Student: The target is an actinomycete helix-turn-helix transcriptional regulator: MPHASPLERALAERLGLTLRTLREERGLTQEVVAQRSDISRQHLQLLEAGIARRQSREPSNPRIGTLVALAGTLGVPVAQLVDDVFGRQAG

The starting nanobody, numbered sequentially, is: EVQLVESGGGLVQAGGSLGLSCSASGLTSSTNIMGWYRQAPGKQREFVARILFTIPPKYADTVKGRFTISRDNAKNTVYLQMNSLKPEDTAVYYCSSRRLSGEEYWGQGTLVTVSS

Modelled complex:
């Protein structure tokens, strides 16, 4: 795997922070969110940590279907989740 | 060294408005959750508001509709606009920042006193 760019790492970290924050605010465990989103708890754990694999620690890059399922479980529009991660911040 | 410095506190009459700001220095990234907490005399510190990136901010029920949190990532600054202030809002207000790593930073606080 080639080097992940600083941008790719930043996006993965933003997704992880956003997912964890939304989940914790709703009082949900990783197990419950993963189950409702049809992914493994290990997969969600890695997403929240911003990585795809523990050993290499490459940045996470979830499929669009995974994002749609997580957004549904967390009660936010998927477009809002995508914008939160990839959108530019107003200055 | 990471430092969070709050400003804008003071004495204000009930029904009035006050704007707080919190400047962060020493942060190497804007990938963090920023927030405001407050602590009234003799009470536990309580959540006031937090802001992510573009997802709508979250507020404590007691301030919803009266307070607005915003951030300026270019300046590493978070703001809290407080309107329709009540004596119950009297507290030391703390700015916070948390990274994905779990690192958590706090300011020293700014006192807001709301007189009746």
């Amino acid at each position: 795997m080639p080097h992940a760019s600083p941008l790719e790492r930043a996006l993965a970290e933003r997704l992880g922070l956003t997912l964890r924050t939304l989940r914790e605010e709703r009082g949900l465990t990783q197990e419950v969110v993963a189950q409702r989103s049809d992914i493994s708890r290990q997969h969600l754990q890695l997403l929240e940590a911003g990585i795809a694999r523990r050993q290499s620690r490459e940045p996470s890059n979830p499929r669009i279907g995974t994002l749609v399922a997580l957004a549904g479980t967390l009660g936010v529009p998927v477009a809002q989740l995508v914008d939160d991660v990839f959108g530019r911040q107003a200055g | 060294e990471v430092q969070l410095v709050e400003s804008g506190g003071g004495l204000v009459q009930a029904g009035g408005s006050l704007g707080l700001s919190c400047s962060a220095s020493g942060l190497t990234s804007s990938t963090n959750i920023m927030g405001w907490y407050r602590q009234a005399p003799g009470k536990q510190r309580e959540f006031v508001a937090r802001i992510l990136f573009t997802i709508p901010p979250k507020y404590a029920d007691t301030v919803k509709g009266r307070f607005t949190i915003s951030r300026d990532n270019a300046k590493n600054t978070v703001y809290l606009q407080m309107n329709s202030l009540k004596p119950e809002d009297t507290a030391v207000y703390y700015c916070s920042s948390r990274r994905l790593s779990g690192e958590e930073y706090w300011g020293q606080g700014t006192l807001v006193t709301v007189s009746s």

Tutor: All structures and binding effects here are computed, not measured.

Student: Do T31I and I55L improve complementarity with the target?

Tutor: Yes, predicted binding improves, and this becomes the parent sequence. In CDR1, Ile31 keeps threonine's contacts with the target's Glu13 and Arg14 and adds Ala10. In CDR2, Leu55 meets the target's Leu22, Gln80 and Asp84 as isoleucine did. Extra nonpolar contact may help, but neither change is isolated.

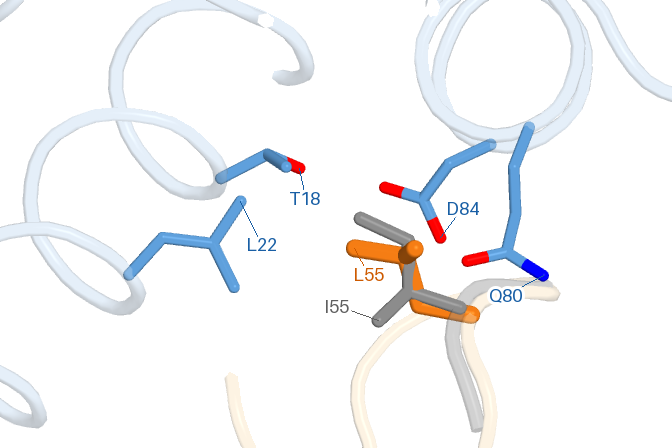
I55L near target Leu22, Gln80 and Asp84, with the old side chain gray, the new orange and target residues blue. Throughout, dashed lines are the polar contacts of just the one model drawn; only those that persist from model to model count as bonds in the text.

Student: Tell me if R50E compromises binding.

Tutor: Yes, severely in the prediction, with no reliable pose. Arg50 in CDR2 forms a salt bridge with the target's Glu25, so glutamate probably replaces attraction with repulsion.

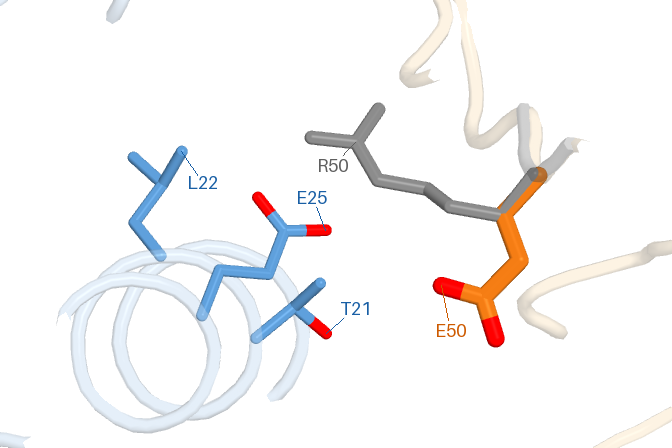
R50E overlaid on the parent's pose, near target Thr21 and Glu25.

Student: What happens to affinity when N32R, F53I and L55I are introduced?

Tutor: Predicted affinity falls sharply, and the binder's placement is uncertain. Asn32 in CDR1 only grazed the target's Leu17, while Phe53 in CDR2 rested against its Arg14 and Asp84. Ile55 was tolerated at the start, so suspicion falls on the added arginine or the lost ring.

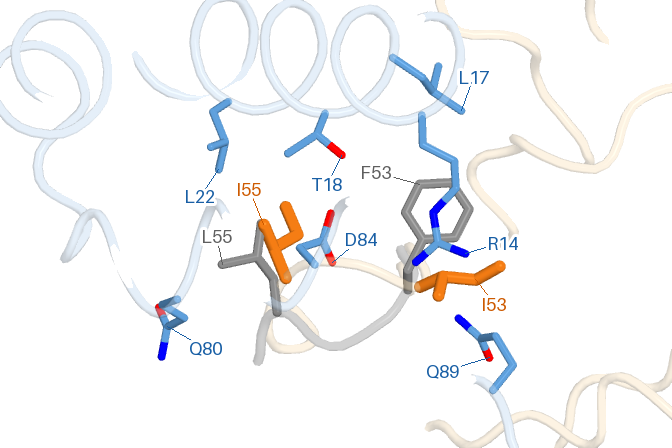
L55I and F53I overlaid on the parent's pose, near target Arg14, Leu22 and Asp84.

Student: Does I33V improve the fit?

Tutor: Yes, modelled binding improves, and the parent sequence takes this change. In CDR1, Ile33 lay against the target's Thr21, whereas Val33 meets its Leu17. The shorter side chain may settle more easily against that hydrophobic helix residue.

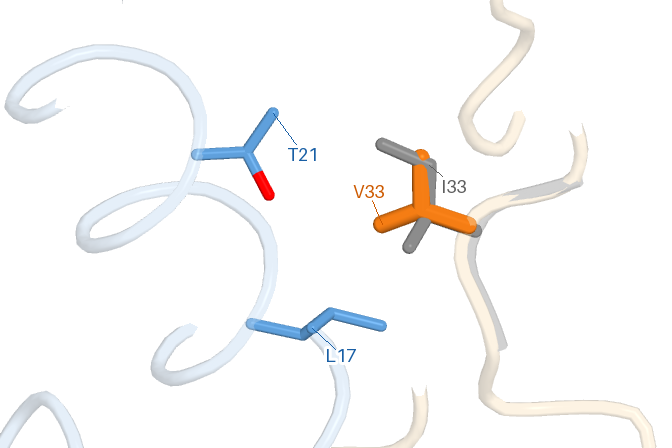
I33V near target Leu17 and Thr21.

Student: Do F53G, K58R and L100I compromise binding?

Tutor: Yes, predicted binding weakens. Gly53 barely reaches the target's Arg14, and nearby Leu55 loses its hold on the target's Asp84. Arg58 in CDR2 still meets target Glu25. Ile100 in CDR3 trades target Leu17 and a backbone hydrogen bond to Arg20 for Ala49. Losing the ring is a plausible cause.

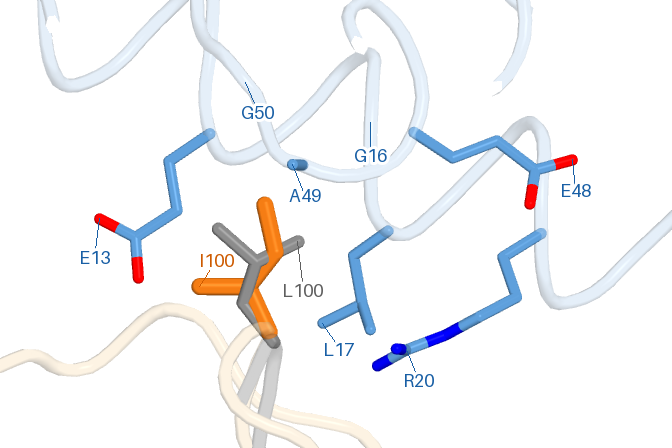
L100I near target Glu13, Gly16, Leu17 and Ala49.

Student: What happens to affinity with F53I, T54S and L55F?

Tutor: Computed affinity falls, and the pose shifts. In CDR2, Ser54 keeps hydrogen bonds to the target's Asp83 and Asp84, and the larger Phe55 additionally reaches its Thr18, Val76 and Leu81. But Ile53 loses target Arg14, and the binder's Ile31 loses Ala10, Glu13 and Arg14. The new contacts apparently don't repay that displacement.

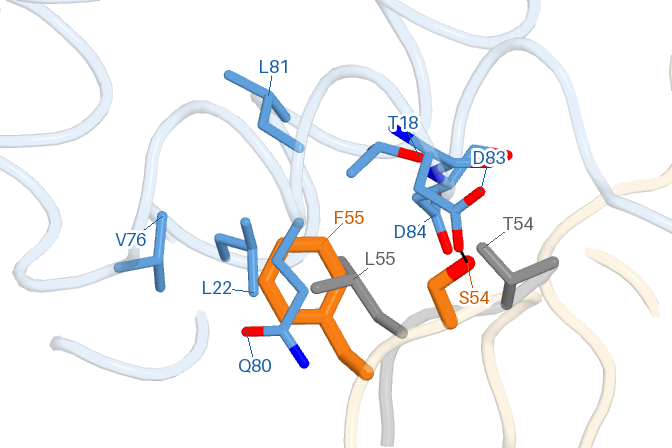
L55F and T54S near target Leu22, Val76, Leu81 and Asp83.

Student: Do R50N, K58H and G102M improve complementarity?

Tutor: No, predicted binding is much worse, without a dependable pose. Arg50 and Lys58 both faced the target's Glu25, and their replacements are shorter and largely uncharged, which probably matters. Methionine also adds bulk in CDR3, where Gly102 skimmed the target's Arg20.

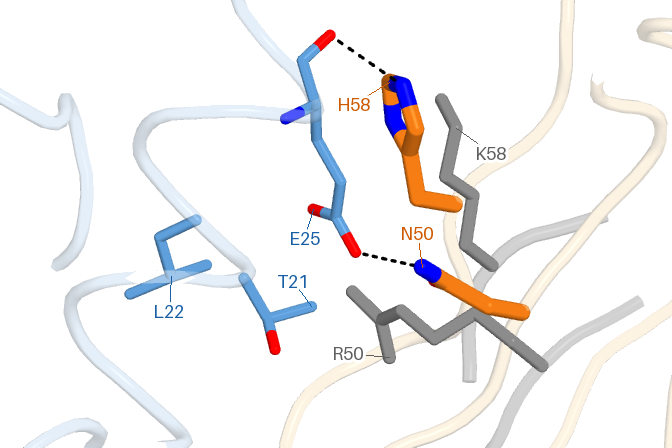
R50N and K58H near target Thr21 and Glu25.

Student: Tell me if L52E, P56V and L100D compromise binding.

Tutor: Yes, the model shows a large loss and no trustworthy pose. Leu52 in CDR2 covered the target's Thr18 and Thr21, and Leu100 its Glu13, Gly16 and Leu17. Carboxylates there would be costly to bury, and Asp100 could repel that glutamate. Replacing Pro56, beside target Gln80, may also loosen CDR2.

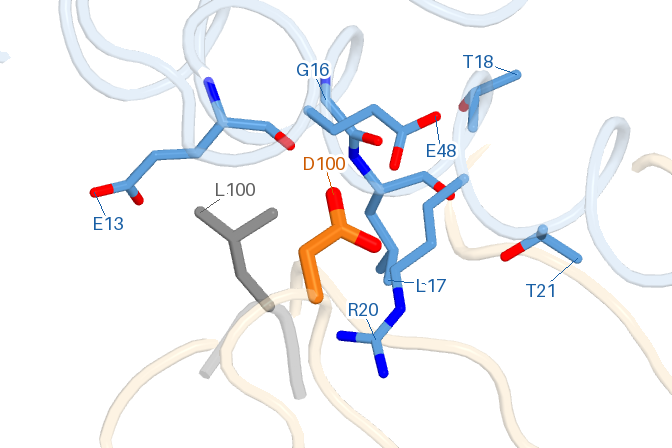
L100D overlaid on the parent's pose, near target Glu13, Gly16 and Leu17.

Student: How does affinity respond to N32R, V33I and F53Y?

Tutor: It drops steeply in the prediction, and no pose is convincing. Ile33 undoes an earlier gain, Arg32 adds bulk and charge near the target's Leu17, and Tyr53 adds a hydroxyl to the ring beside its Arg14 and Asp84. Their effects can't be separated.

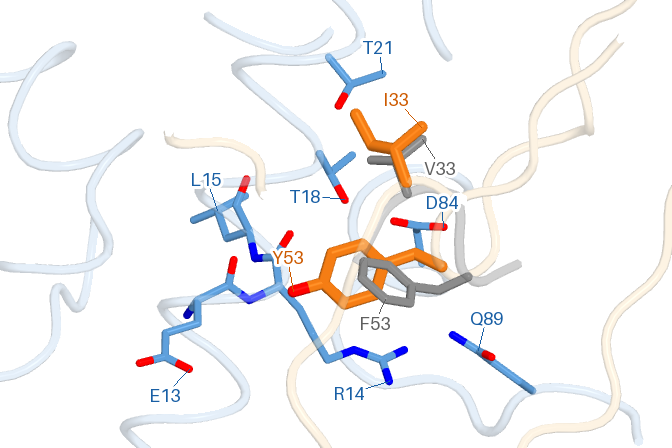
F53Y and V33I overlaid on the parent's pose, near target Arg14, Thr21 and Asp84.

Student: Does E103D improve the interface?

Tutor: No, predicted binding is essentially unchanged, so the parent sequence keeps Glu103. Neither acid at this CDR3 position makes lasting contact with the target, which probably explains the indifference.

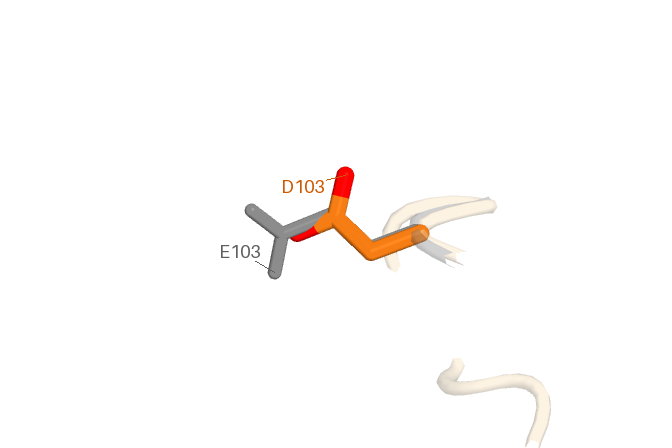
E103D, with no target residue close enough to be drawn.

Student: Do I31V, F53Y and P56R compromise binding?

Tutor: Yes, heavily, according to the prediction. Arg56 gains salt bridges to the target's Asp83 and Asp84, but the binder's Thr54 loses hydrogen bonds to both. Tyr53 loses target Asp84, and Val31 gives up Ala10 and Arg14 while gaining Leu17. New salt bridges needn't help if the surrounding network suffers.

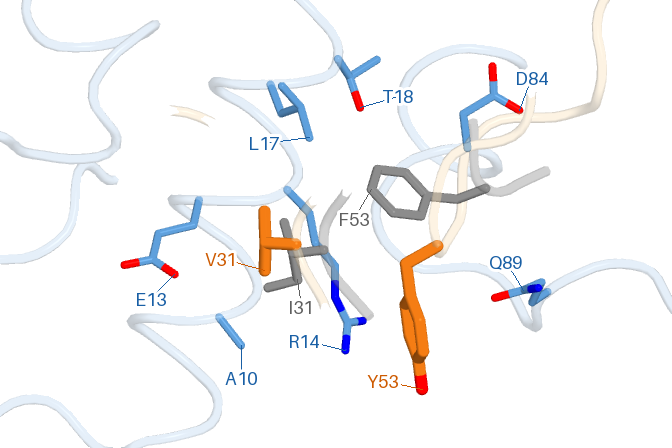
F53Y and I31V near target Ala10, Glu13, Arg14 and Asp84.

Student: What happens to affinity with I31T, N32P and L52I?

Tutor: Computed affinity falls a long way, with no reliable placement. Thr31 returns a smaller, polar residue beside the target's Ala10. Pro32 may distort CDR1, and Ile52, branching nearer the backbone, may fit the target's Thr18 and Thr21 less well than leucine. Any could contribute.

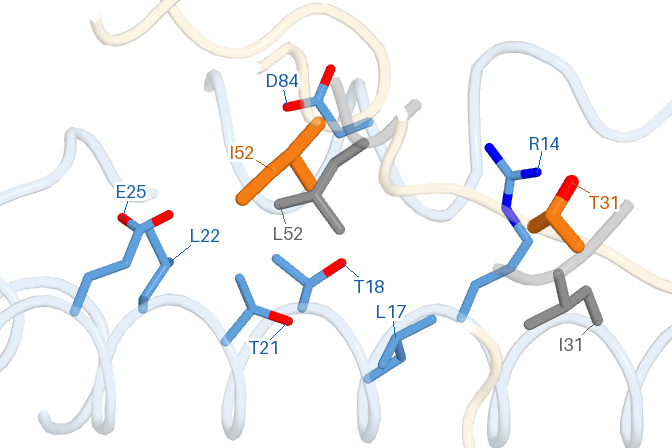
L52I and I31T near target Arg14, Thr18 and Thr21.

Student: Does F53G alone improve complementarity?

Tutor: No, predicted binding worsens greatly. Glycine scarcely reaches the target's Arg14 and Asp84, and the backbone hydrogen bond from position 53 to that aspartate disappears. The binder's Ile31 and Leu52 also lose target Glu13 and Thr18, respectively. This suggests the ring both fills space and steadies its neighbors.

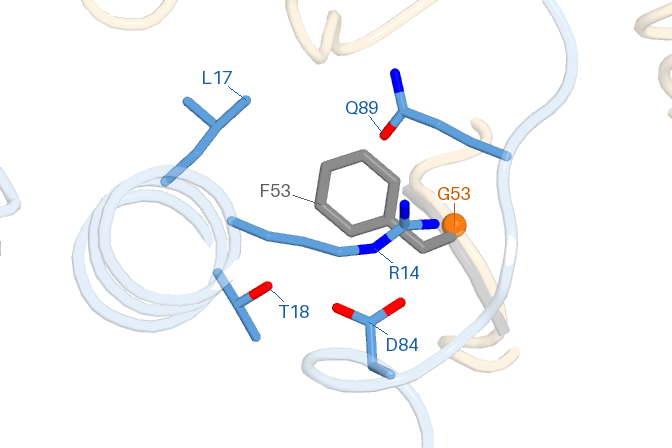
F53G near target Arg14, Asp84 and Gln89.

Student: Tell me if R50H, L52Q and F53Y compromise binding.

Tutor: Yes, predicted binding suffers greatly, and the pose is unresolved. Histidine is unlikely to sustain the salt bridge to the target's Glu25. Glutamine and tyrosine add polar groups where Leu52 and Phe53 offered the target's helices nonpolar surfaces.

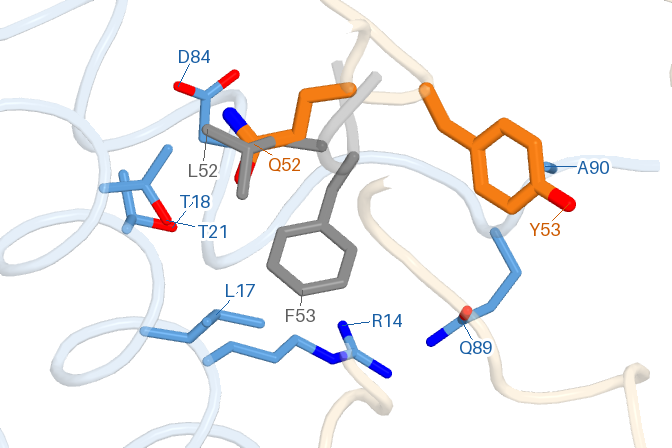
F53Y and L52Q near target Arg14, Thr18, Thr21 and Asp84.

Student: What does K58R alone do to affinity?

Tutor: Predicted affinity holds about steady, and the parent sequence stays as it is. Both side chains are long and positive, and both lie against the target's Glu25.

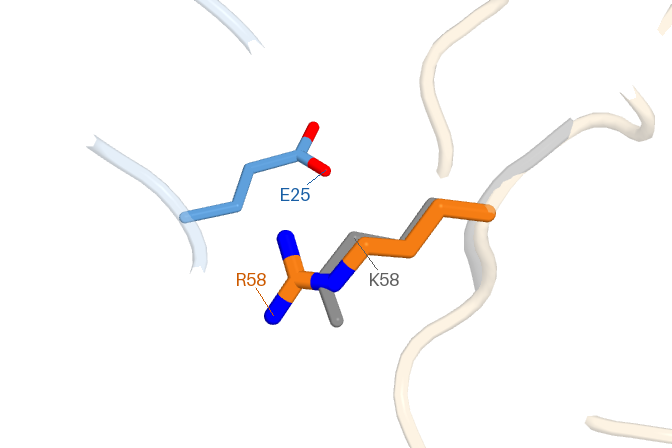
K58R beside target Glu25.

Student: Do K58R, R99F and L100I together improve the fit?

Tutor: Yes, modelled binding improves, giving a new parent sequence. Ile100 keeps the target's Glu13, Gly16 and Leu17 and adds Ala49, though the backbone hydrogen bond to Arg20 goes. Phe99 in CDR3 only brushes target Leu17, but removes a positive charge near target Arg20. Arg58 still meets Glu25 and did little alone, so the CDR3 pair probably contributes.

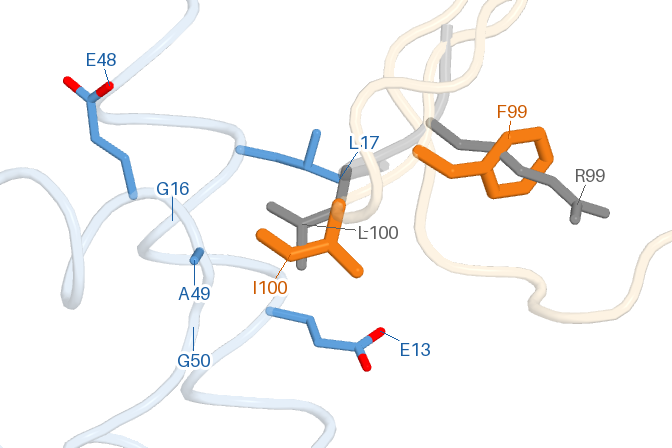
L100I and R99F near target Glu13, Gly16, Leu17 and Ala49.

Student: Do R50K and I100Y compromise binding?

Tutor: Yes, the predicted loss is large. Lys50 keeps the salt bridge to the target's Glu25 but lacks the contact Arg50 now makes with its Thr21. Tyr100 hydrogen-bonds to target Glu13 while leaving Gly16, Leu17 and Ala49. Lost packing may outweigh the polar bond, at either position or both.

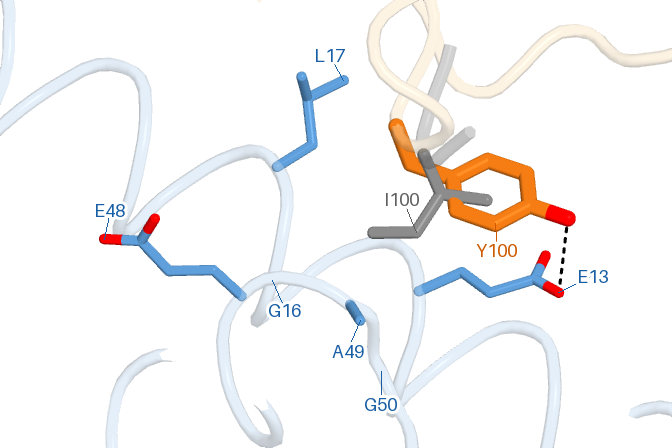
I100Y near target Glu13, Gly16, Leu17 and Ala49.

Student: What happens to affinity with V33L, R50S and R98G?

Tutor: Expected affinity plunges, and no pose is credible. Ser50 cannot form a salt bridge with the target's Glu25. Gly98 in CDR3 removes another, to target Glu24, although it also removes a like charge near Arg20. Leu33 may crowd the target's Leu17.

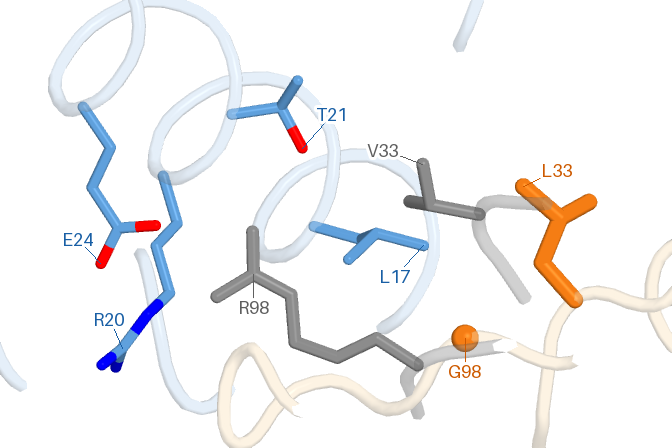
R98G and V33L near target Leu17, Arg20 and Glu24.

Student: Do S29D, F53H and T54I improve complementarity?

Tutor: No, predicted binding is far worse. Ile54 lacks threonine's hydroxyl, and of the hydrogen bonds to the target's Asp83 and Asp84, only the one from its own backbone remains. His53 loses target Leu17, and its backbone bond moves from Asp84 to Gln89. Asp29 in CDR1 loses serine's faint contact with target Glu13. The weakened CDR2 network seems the likeliest cause.

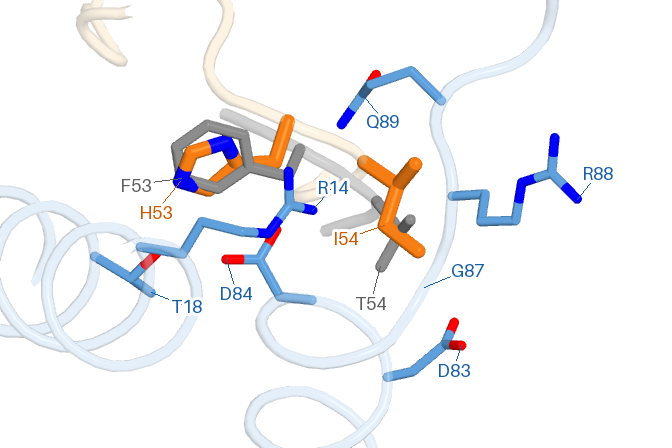
T54I and F53H near target Arg14, Asp83, Asp84 and Gln89.

Student: Which design comes out best overall?

Tutor: The one carrying T31I, I33V, I55L, K58R, R99F and L100I. Its predicted binding is far better than at the start, and its interface is modelled with confidence. Its sequence is: EVQLVESGGGLVQAGGSLGLSCSASGLTSSINVMGWYRQAPGKQREFVARILFTLPPRYADTVKGRFTISRDNAKNTVYLQMNSLKPEDTAVYYCSSRFISGEEYWGQGTLVTVSS

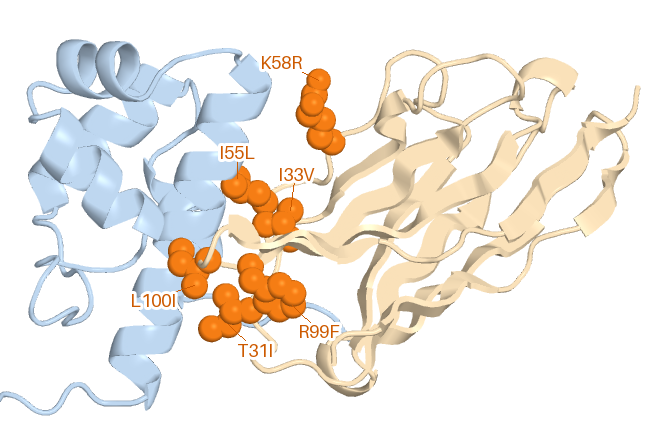
The final complex, with the target pale blue, the binder pale orange and side chains that differ from the start as orange spheres.

Student: So what does this target want from a binder?

Tutor: The predictions favor a CDR2 that holds two target helices together in its grip. Phe53 lays a nonpolar ring between the target's Arg14 and Asp84, and Thr54 supplies a small hydroxyl side chain for hydrogen bonds around Asp83 and Asp84. Leu52 and Leu55 provide medium aliphatic surfaces against target Thr18, Thr21 and Leu22. The target's Glu25 favors Arg50, with lysine or arginine at binder position 58, and its Glu24 pairs with Arg98.

Along the target's helix from Ala10 to Leu17, the predictions favor compact hydrophobic residues: Ile31, Val33 and Ile100. They argue most directly against an acid at binder position 50 or glycine at 53. Evidence from combined changes also cautions against polar replacements at 52, 53 and 100, losing the hydroxyl at 54, and new contacts that come at the expense of established ones.